A binder for the YcfA-like protein from Sulfobacillus faces a chemically mixed surface. A helix presents long, positively charged side chains beside a leucine, the neighbouring strands expose aliphatic and aromatic groups, and the loops offer backbone atoms for hydrogen bonding. The problem is to cover the nonpolar parts closely without leaving polar groups buried and unpaired.

The target sequence is: MTAREVLRKLKKLGFVIDHVSGSHYILIGPQHQRTVVPFHGSRDLRQGTLLAIIKQAQVSEEVFRQL

The starting binder, a nanobody of 126 residues, is: QVQLVESGGGSVQAGGSLRLSCAASGNIDDLDVVGWFRQAPGKEREGVAALIVIFEYTYYADSVKGRFTVSLDNAKNTVYLQMNSLKPEDTALYYCAALDELVGDDLLDPSQYDYWGQGTQVTVSA

Modelled complex:
Amino acid sequence: MTAREVLRKLKKLGFVIDHVSGSHYILIGPQHQRTVVPFHGSRDLRQGTLLAIIKQAQVSEEVFRQL
Amino acid sequence: QVQLVESGGGSVQAGGSLRLSCAASGNIDDLDVVGWFRQAPGKEREGVAALIVIFEYTYYADSVKGRFTVSLDNAKNTVYLQMNSLKPEDTALYYCAALDELVGDDLLDPSQYDYWGQGTQVTVSA
């Protein structure tokens, strides 16, 4: 799953950009949950990074992948 | 592989407005950032505004804040720069540029951008 795909899913969950720092998107969700996504464009995120993003978004991996 | 074509440049008196267009040949959703840059005679190319495509998040140089607005028409694969309250110091060749991966924090750093248009001239007379 690419960073771009992850950002689109986070947008569907109601996340917005707080700021950009250190080649990363800093995102805030509607329940004040914070997650950080690297600028990798069309490249796949490492699995550990992907799972951390999903956990921080406070959503199940199953639900997130189906968005 | 994306090609960018600017249009909408011209001459206008100070206080006037122009809208520039940046048409992309590929799918604009495959880009992370689209930026607007300008170069006045004898000066280095400088960043004017940037758009993070997915969120339509905009960032502006201090010199243009409140006067310039970036927008996206995804259906037309086009980014616009609305320039209001133009001043003679806005006279420059304006470029759109794109990148698909940002390395640093500075969305207005021209060295970050991989794809460039040919430019459109904006001239603001006193």
């Amino acid at each position: 799953m690419t960073a771009r795909e992850v950002l689109r899913k986070l947008k569907k969950l109601g996340f917005v950009i707080d700021h950009v720092s250190g080649s990363h998107y800093i995102l805030i969700g509607p329940q004040h949950q914070r997650t950080v996504v690297p600028f990798h464009g069309s490249r796949d995120l490492r699995q550990g990074t992907l799972l951390a993003i999903i956990k921080q978004a406070q959503v199940s991996e199953e639900v997130f992948r189906q968005l | 592989q994306v090609q960018l074509v600017e249009s909408g440049g011209g001459s206008v008196q100070a206080g006037g407005s122009l809208r520039l267009s940046c048409a992309a040949s590929g799918n604009i959703d495959d880009l992370d950032v689209v930026g607007w840059f300008r170069q006045a005679p004898g000066k280095e190319r400088e960043g004017v505004a940037a758009l993070i495509v997915i969120f339509e998040y905009t960032y502006y140089a201090d010199s243009v804040k409140g006067r310039f607005t970036v927008s996206l028409d995804n259906a037309k694969n086009t980014v616009y720069l609305q320039m209001n309250s133009l001043k003679p110091e806005d006279t420059a060749l304006y470029y759109c540029a794109a990148l698909d991966e940002l390395v640093g924090d500075d969305l207005l750093d021209p060295s970050q951008y991989d794809y460039w248009g040919q430019g459109t001239q904006v001239t603001v007379s006193a």

All structures and outcomes described here come from computation, and none from experiment. Residues are numbered sequentially along each chain, without an antibody numbering scheme, and every replacement is in the binder.

In the starting model, the binder's CDR1 loop faces the target helix, where binder D32 forms a salt bridge with target R4. CDR2 spans the helix and strands through I52, I54, F55 and Y57. In CDR3, L102 rests on target F39, while D105 hydrogen-bonds to the backbone of target G22 and S23. Each mutant is built from the best design so far and compared with it.

## Mutant 1: F55M

Binding to the target under F55M is predicted to improve. The CDR2 phenylalanine lies between L7 and K11 of the target helix and V16, I17 and L27 of the strands, and methionine touches the same residues. Its flexible, nonpolar chain may adapt more easily to this patch. Elsewhere, binder E56 gains a salt bridge with target K11, and binder L102 reaches target Y25. The replacement is carried forward.

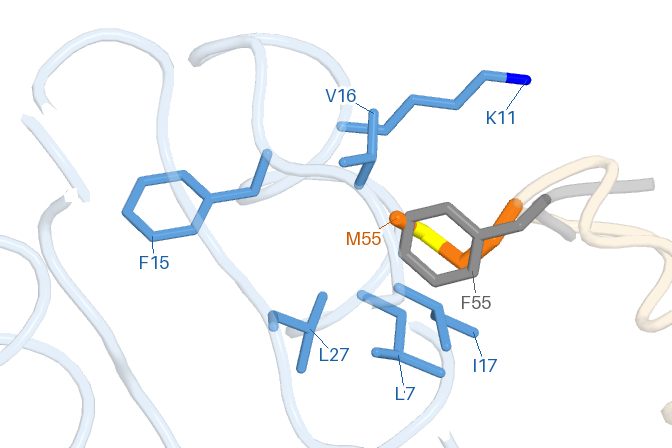
F55M beside target L7, K11, F15, V16, I17 and L27, with the old side chain in gray, the new one in orange and target residues in blue. The close-ups each come from a single predicted structure, whose polar contacts are dashed; the description keeps to bonds found in a majority of the models.

## Mutant 2: D32W

For D32W, predicted binding moves sharply downward. The CDR1 aspartate pairs with the charge of target R4, whereas tryptophan offers only packing, against R4 and F39. Binder D100 and V103 also lose backbone hydrogen bonds to target R4 and S23, and binder L107 leaves target V20. A new backbone hydrogen bond between binder D29 and target R4 evidently does not compensate. In this setting the large ring seems to unsettle CDR3, and it is not kept.

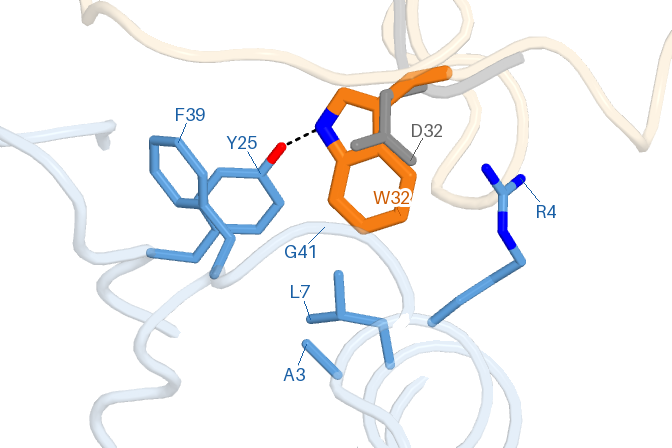
D32W with target A3, R4, L7, Y25, F39 and G41.

## Mutant 3: Y57F

Y57F appears, in the model, to impair binding severely. Both rings at this CDR2 position lie against I17 on a target strand, and the one contact lost is between binder L107 and target V20. The chemical difference is a single hydroxyl group, which may help to position the loop, but the contacts do not explain so large an effect. Tyrosine stays.

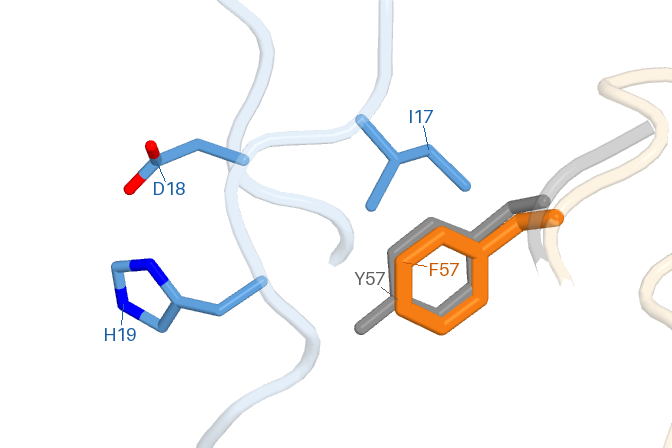
Y57F near target I17, D18 and H19.

## Mutant 4: D32W + Y57F

The calculation makes D32W + Y57F a heavy loss for binding. W32 exchanges the salt bridge for packing on target R4, L7 and F39, while F57 remains on target I17. CDR3 loses its hydrogen bonds from V103 to target S23 and from D105 to target G22, along with the contact between L107 and target V20. Neither replacement rescues the other, and the best design so far still carries only F55M.

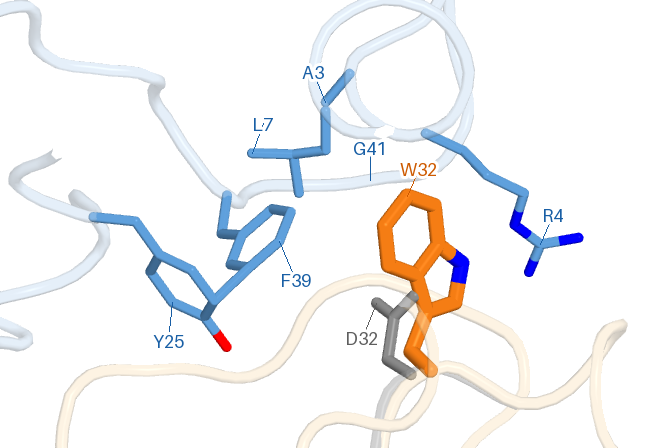
D32W in the double mutant, with target A3, R4, L7, Y25, F39 and G41.

## Mutant 5: D32E + I52R

Introducing D32E + I52R is expected to lower binding greatly. Glutamate keeps the negative charge but not the salt bridge to target R4, instead hydrogen-bonding to Y25 and touching F39. In CDR2, isoleucine covers target I17 and Y25; arginine leaves I17, lies along V20 and Y25, and also hydrogen-bonds to Y25.

These new polar contacts come as binder L102 loses target Y25 and F39, so they may be displacing useful nonpolar packing. The cost cannot be divided between the two replacements, and both are discarded.

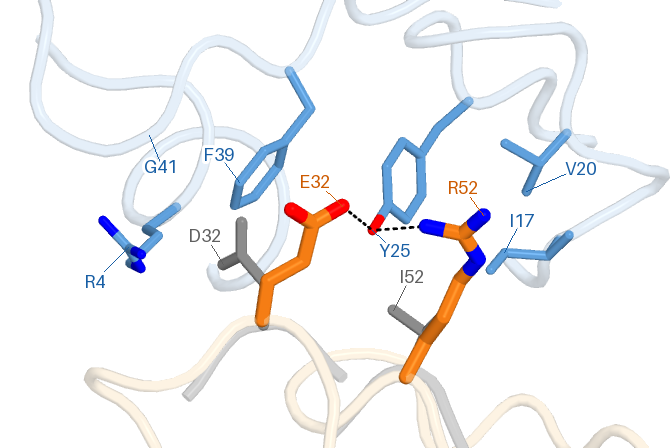
I52R and D32E with target R4, I17, V20, Y25, F39 and G41.

## Mutant 6: I52S

For I52S, the model expects binding to fall steeply. Serine is short and polar, and it only grazes target I17 and Y25, which isoleucine covers. Some new packing appears elsewhere, including binder D32 on target F39, but binder D105 loses its hydrogen bond to target G22 and binder L107 loses target V20. Position 52 probably needs enough nonpolar bulk to reach the strand surface, so isoleucine is retained.

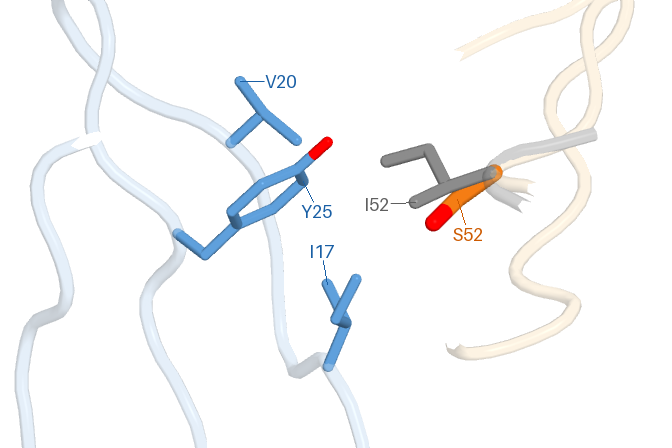
I52S against target I17, V20 and Y25.

## Mutant 7: D29A + L102Y

Binding under D29A + L102Y is predicted to be strongly impaired. D29, in CDR1, makes only a glancing contact with target R4, and alanine makes no lasting one. In CDR3, leucine touches both target Y25 and F39, but tyrosine keeps only F39. Binder V103, D105 and L107 also lose contacts with target S23, S21 and V20, respectively. A rigid ring may fit poorly where branched leucine sits, although the loss of charge at position 29 could contribute. Neither replacement is kept.

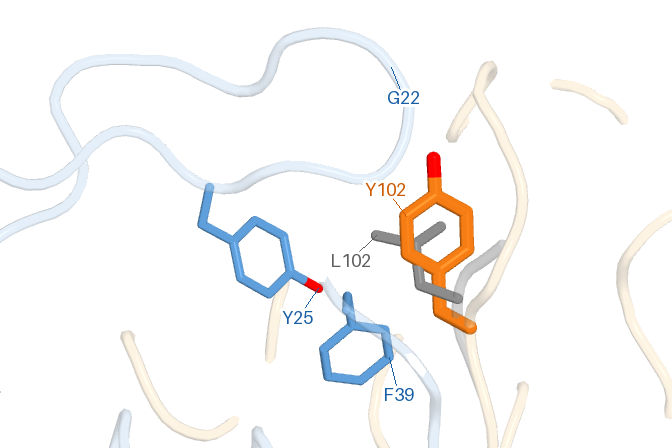
L102Y beside target G22, Y25 and F39.

## Mutant 8: D29N + D30V

With D29N + D30V, predicted binding shows no clear movement in either direction. Asparagine, like aspartate, just brushes target R4, and valine preserves the backbone hydrogen bond between position 30 and R4. A bond made through the main chain can survive a change of side chain, which may explain why these CDR1 positions tolerate losing two negative charges. The best design so far is unchanged.

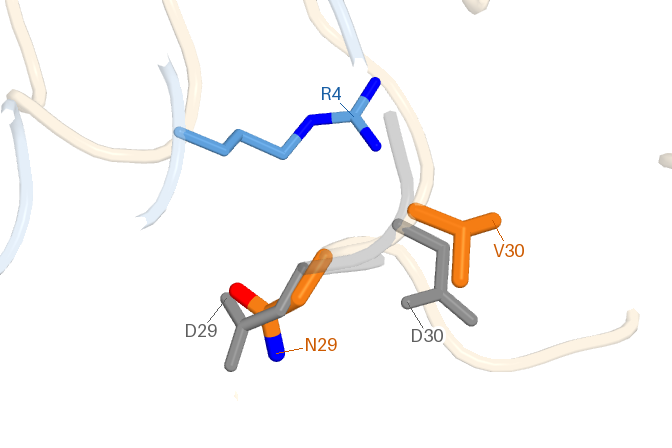
D30V and D29N near target R4.

## Mutant 9: V103I + G104D

V103I + G104D appears to improve modelled binding. In CDR3, isoleucine keeps valine's backbone hydrogen bond to target S23 and, being one carbon larger, also reaches target H40. Aspartate at 104 has as little contact with target F39 as glycine does.

Further gains lie nearby: binder D32 and E101 hydrogen-bond to the backbone of target G41, and E101 rests against H40. Replacing flexible glycine may favor a loop shape that suits this stretch of the target, but the two replacements cannot be credited separately. Both are carried forward, joining F55M.

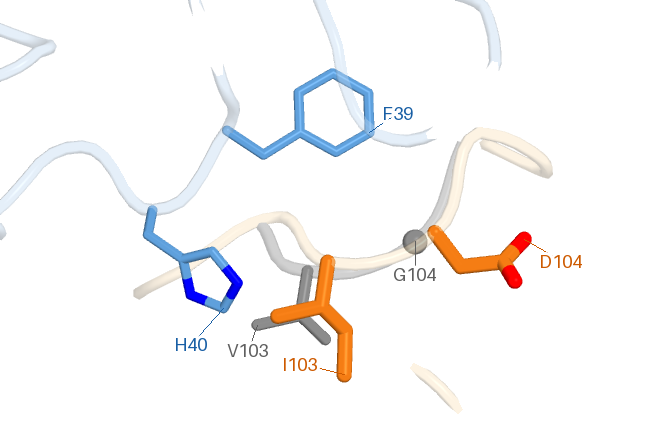
V103I and G104D with target F39 and H40.

## Mutant 10: D105E + L107E

On the computed evidence, D105E + L107E is a major loss for binding. Binder D105 fits against target V20, S21 and F39 and hydrogen-bonds to the backbone of G22, while binder L107 covers V20. Neither glutamate holds a steady contact. One plausibly overshoots a site suited to aspartate, and the other brings charge to a nonpolar contact. The disturbance extends to CDR2, where I52 leaves target I17 and M55 leaves target L27. The pair is dropped.

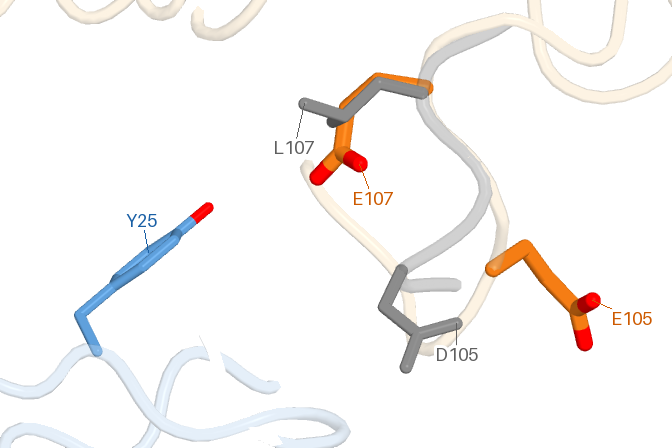
D105E and L107E with target Y25, the old binder laid onto the new pose.

## Mutant 11: D32W

Introducing D32W, now alongside I103 and D104, is predicted to lower binding. Aspartate's salt bridge to target R4 and hydrogen bond to G41 give way to tryptophan packing on R4, L7 and Y25, with a hydrogen bond to Y25. CDR3 gains backbone hydrogen bonds to target Y25 and G22, but binder I52 loses Y25 and binder I54 loses R4 and L7. The ring thus seems to take over surface that CDR2 already covers. The penalty is milder than in mutant 2, but the replacement is not kept.

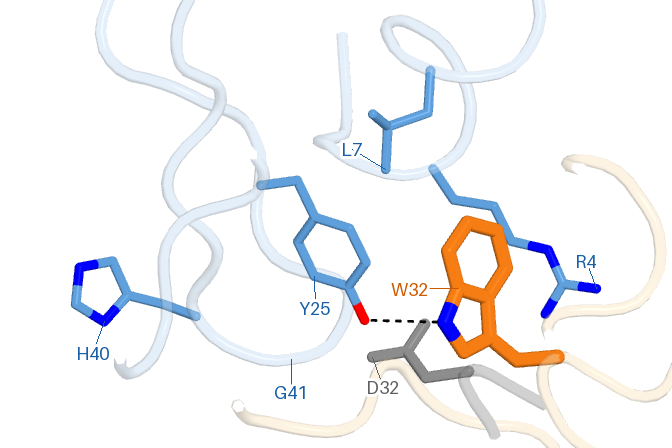
D32W with target R4, L7, Y25, H40 and G41.

## Mutant 12: Y57M

For Y57M, the model expects a large fall in binding. Methionine still touches target I17, as tyrosine does, and the only contact lost is between binder E101 and target S42, which hardly accounts for the result. Together with Y57F, this suggests that nonpolar contact with I17 is insufficient, and that something particular to tyrosine, perhaps its hydroxyl, matters. Y57 remains.

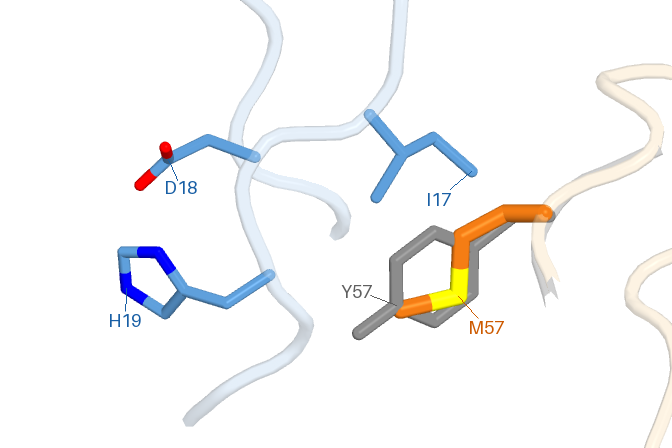
Y57M near target I17, D18 and H19.

## Mutant 13: D104Y

Binding under D104Y is predicted to be much impaired. Neither residue engages the target closely: aspartate skims F39, and tyrosine skims G22, S23 and Y25. However, binder D32 and E101 lose their hydrogen bonds to target G41, and E101 leaves H40. These are the contacts that arrive in mutant 9, so D104 may act indirectly, by supporting the shape of CDR3. Aspartate is retained.

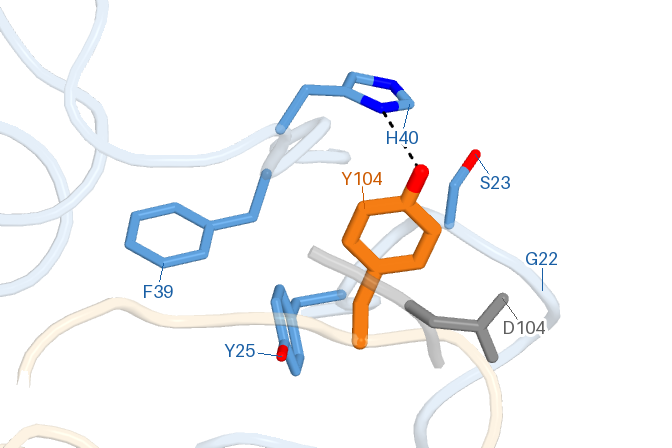
D104Y with target G22, S23, Y25, F39 and H40, the old binder laid onto the new pose.

## Mutant 14: I54Q + D105V

For I54Q + D105V, the predicted direction of binding is steeply downward. Glutamine keeps the CDR2 isoleucine's packing on target R4, L7 and R8 and adds a hydrogen bond to R8, but the backbone bond to K11 is lost. Valine keeps the packing of D105 on target V20, S21 and F39, yet its side chain cannot hydrogen-bond to G22. Binder hydrogen bonds to target G41 and S42 also disappear, although binder E101 gains a salt bridge with target R43. Preserved packing is apparently not enough, and neither replacement is adopted.

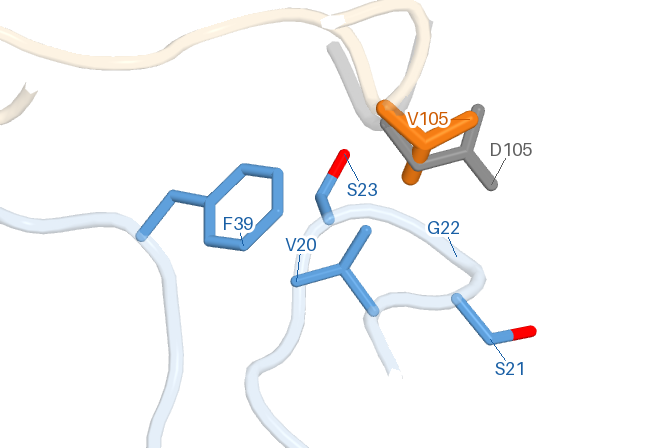
D105V with target V20, S21, G22, S23 and F39.

## Mutant 15: D32W + M55F

D32W + M55F appears, by calculation, to improve binding. As in mutant 11, W32 trades aspartate's polar contacts for packing on target R4, L7 and Y25 and a hydrogen bond to Y25, while binder I52 and I54 give up the same contacts as before. The restored F55 touches the same target residues as methionine. This time, however, binder Y57 gains target H19, and binder L102 gains target A3 and R4.

Mutants 11 and 15 differ only at position 55, so phenylalanine is favored there when W32, I103 and D104 are present, reversing the preference in mutant 1. Its rigid ring may seat the binder in a way that better accommodates tryptophan. Both replacements are carried forward.

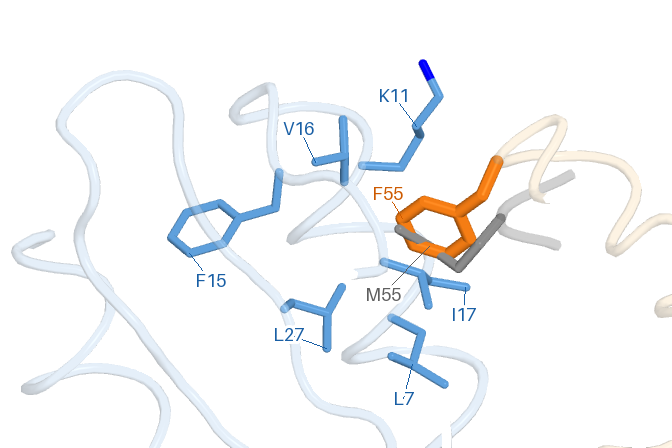
M55F beside target L7, K11, F15, V16, I17 and L27.

## Mutant 16: I103Y + D104S

The model treats I103Y + D104S as a severe loss for binding. At this stage binder I103 makes a backbone hydrogen bond to target Y25; tyrosine loses it and lies against G41 instead. Position 104 stays at the margin, with serine only grazing target F39. Binder L102 shifts onto target Y25 and away from A3, R4 and L7, suggesting that CDR3 has slipped off the helix. Either replacement could be responsible, and both are set aside.

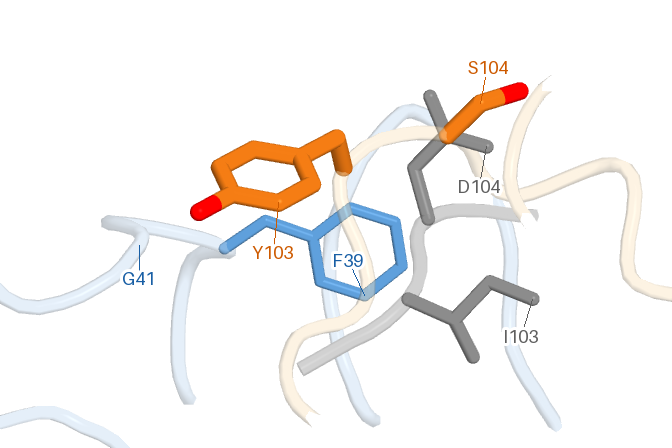
I103Y and D104S with target F39 and G41, the old binder laid onto the new pose.

## Mutant 17: L31Y + D100N

Introducing L31Y + D100N is expected to lower binding substantially. In CDR1, leucine scarcely reaches target R4, whereas tyrosine lies against R4, L7 and G41 and hydrogen-bonds to the G41 backbone. Binder W32 loses R4 and L7, so the two rings probably compete for one surface. In CDR3, asparagine loses the backbone hydrogen bond that D100 makes to target R4, and binder D30 loses its own. Gains such as a salt bridge from binder D29 to target R4 do not offset this, and the pair is not kept.

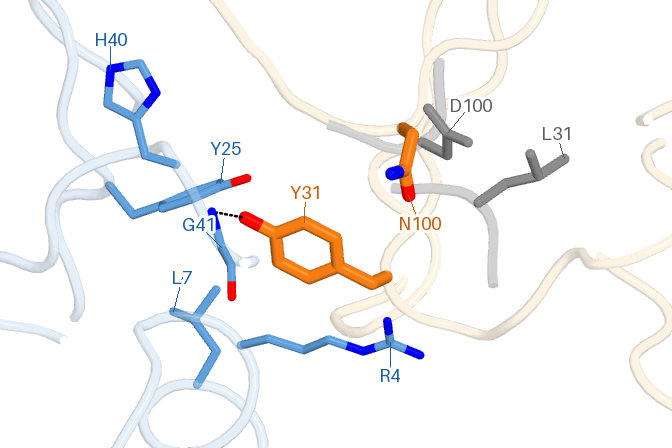
L31Y and D100N with target R4, L7, Y25, H40 and G41, the old binder laid onto the new pose.

## What the target asks of a binder

The best design overall is mutant 15, which differs from the start by D32W + V103I + G104D, position 55 having returned to phenylalanine. It is predicted to bind far better than the starting nanobody, and its interface is modelled with confidence.

Its sequence is: QVQLVESGGGSVQAGGSLRLSCAASGNIDDLWVVGWFRQAPGKEREGVAALIVIFEYTYYADSVKGRFTVSLDNAKNTVYLQMNSLKPEDTALYYCAALDELIDDDLLDPSQYDYWGQGTQVTVSA

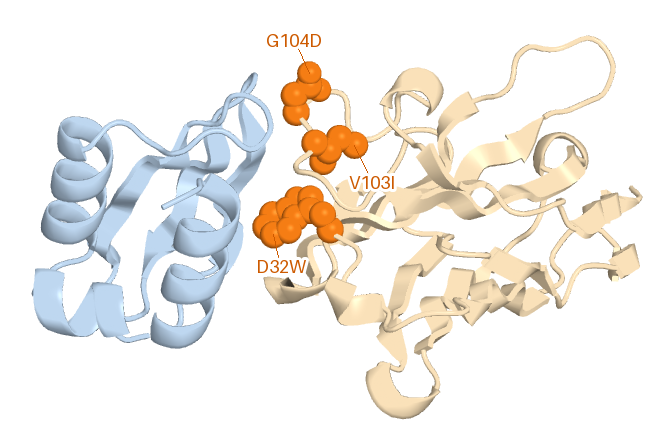
The final complex, with the target in pale blue, the binder in pale orange and side chains that differ from the start as orange spheres.

The predictions favor continuous nonpolar cover across the target's helix and strands. Binder F55 fills the patch formed by target L7, K11, V16, I17 and L27, with binder I52 on target I17, I54 on target R8, and Y57 on target I17 and H19. Binder W32 and L102 share target R4 and L7, with W32 also bonding to Y25. Tryptophan is favored at 32 only in the company of F55, I103 and D104; in the other settings tried, aspartate does better.

Around this core, the predictions favor a CDR3 that keeps its hydrogen bonds: D100 to target R4, aliphatic I103 through the backbone to target Y25, and a short aspartate at 105 to the backbone of target G22. Aspartate is also preferred at 104, despite little direct contact, while positions 29 and 30 seem more tolerant.

The models argue against a small polar residue at binder position 52, replacing tyrosine at 57, and tyrosine at 104. From paired replacements, and so less certainly, they also argue against charge at 52 or 107, altering D105, and further aromatic bulk at 31, 102 or 103. On this surface, a new contact should be weighed against those it displaces.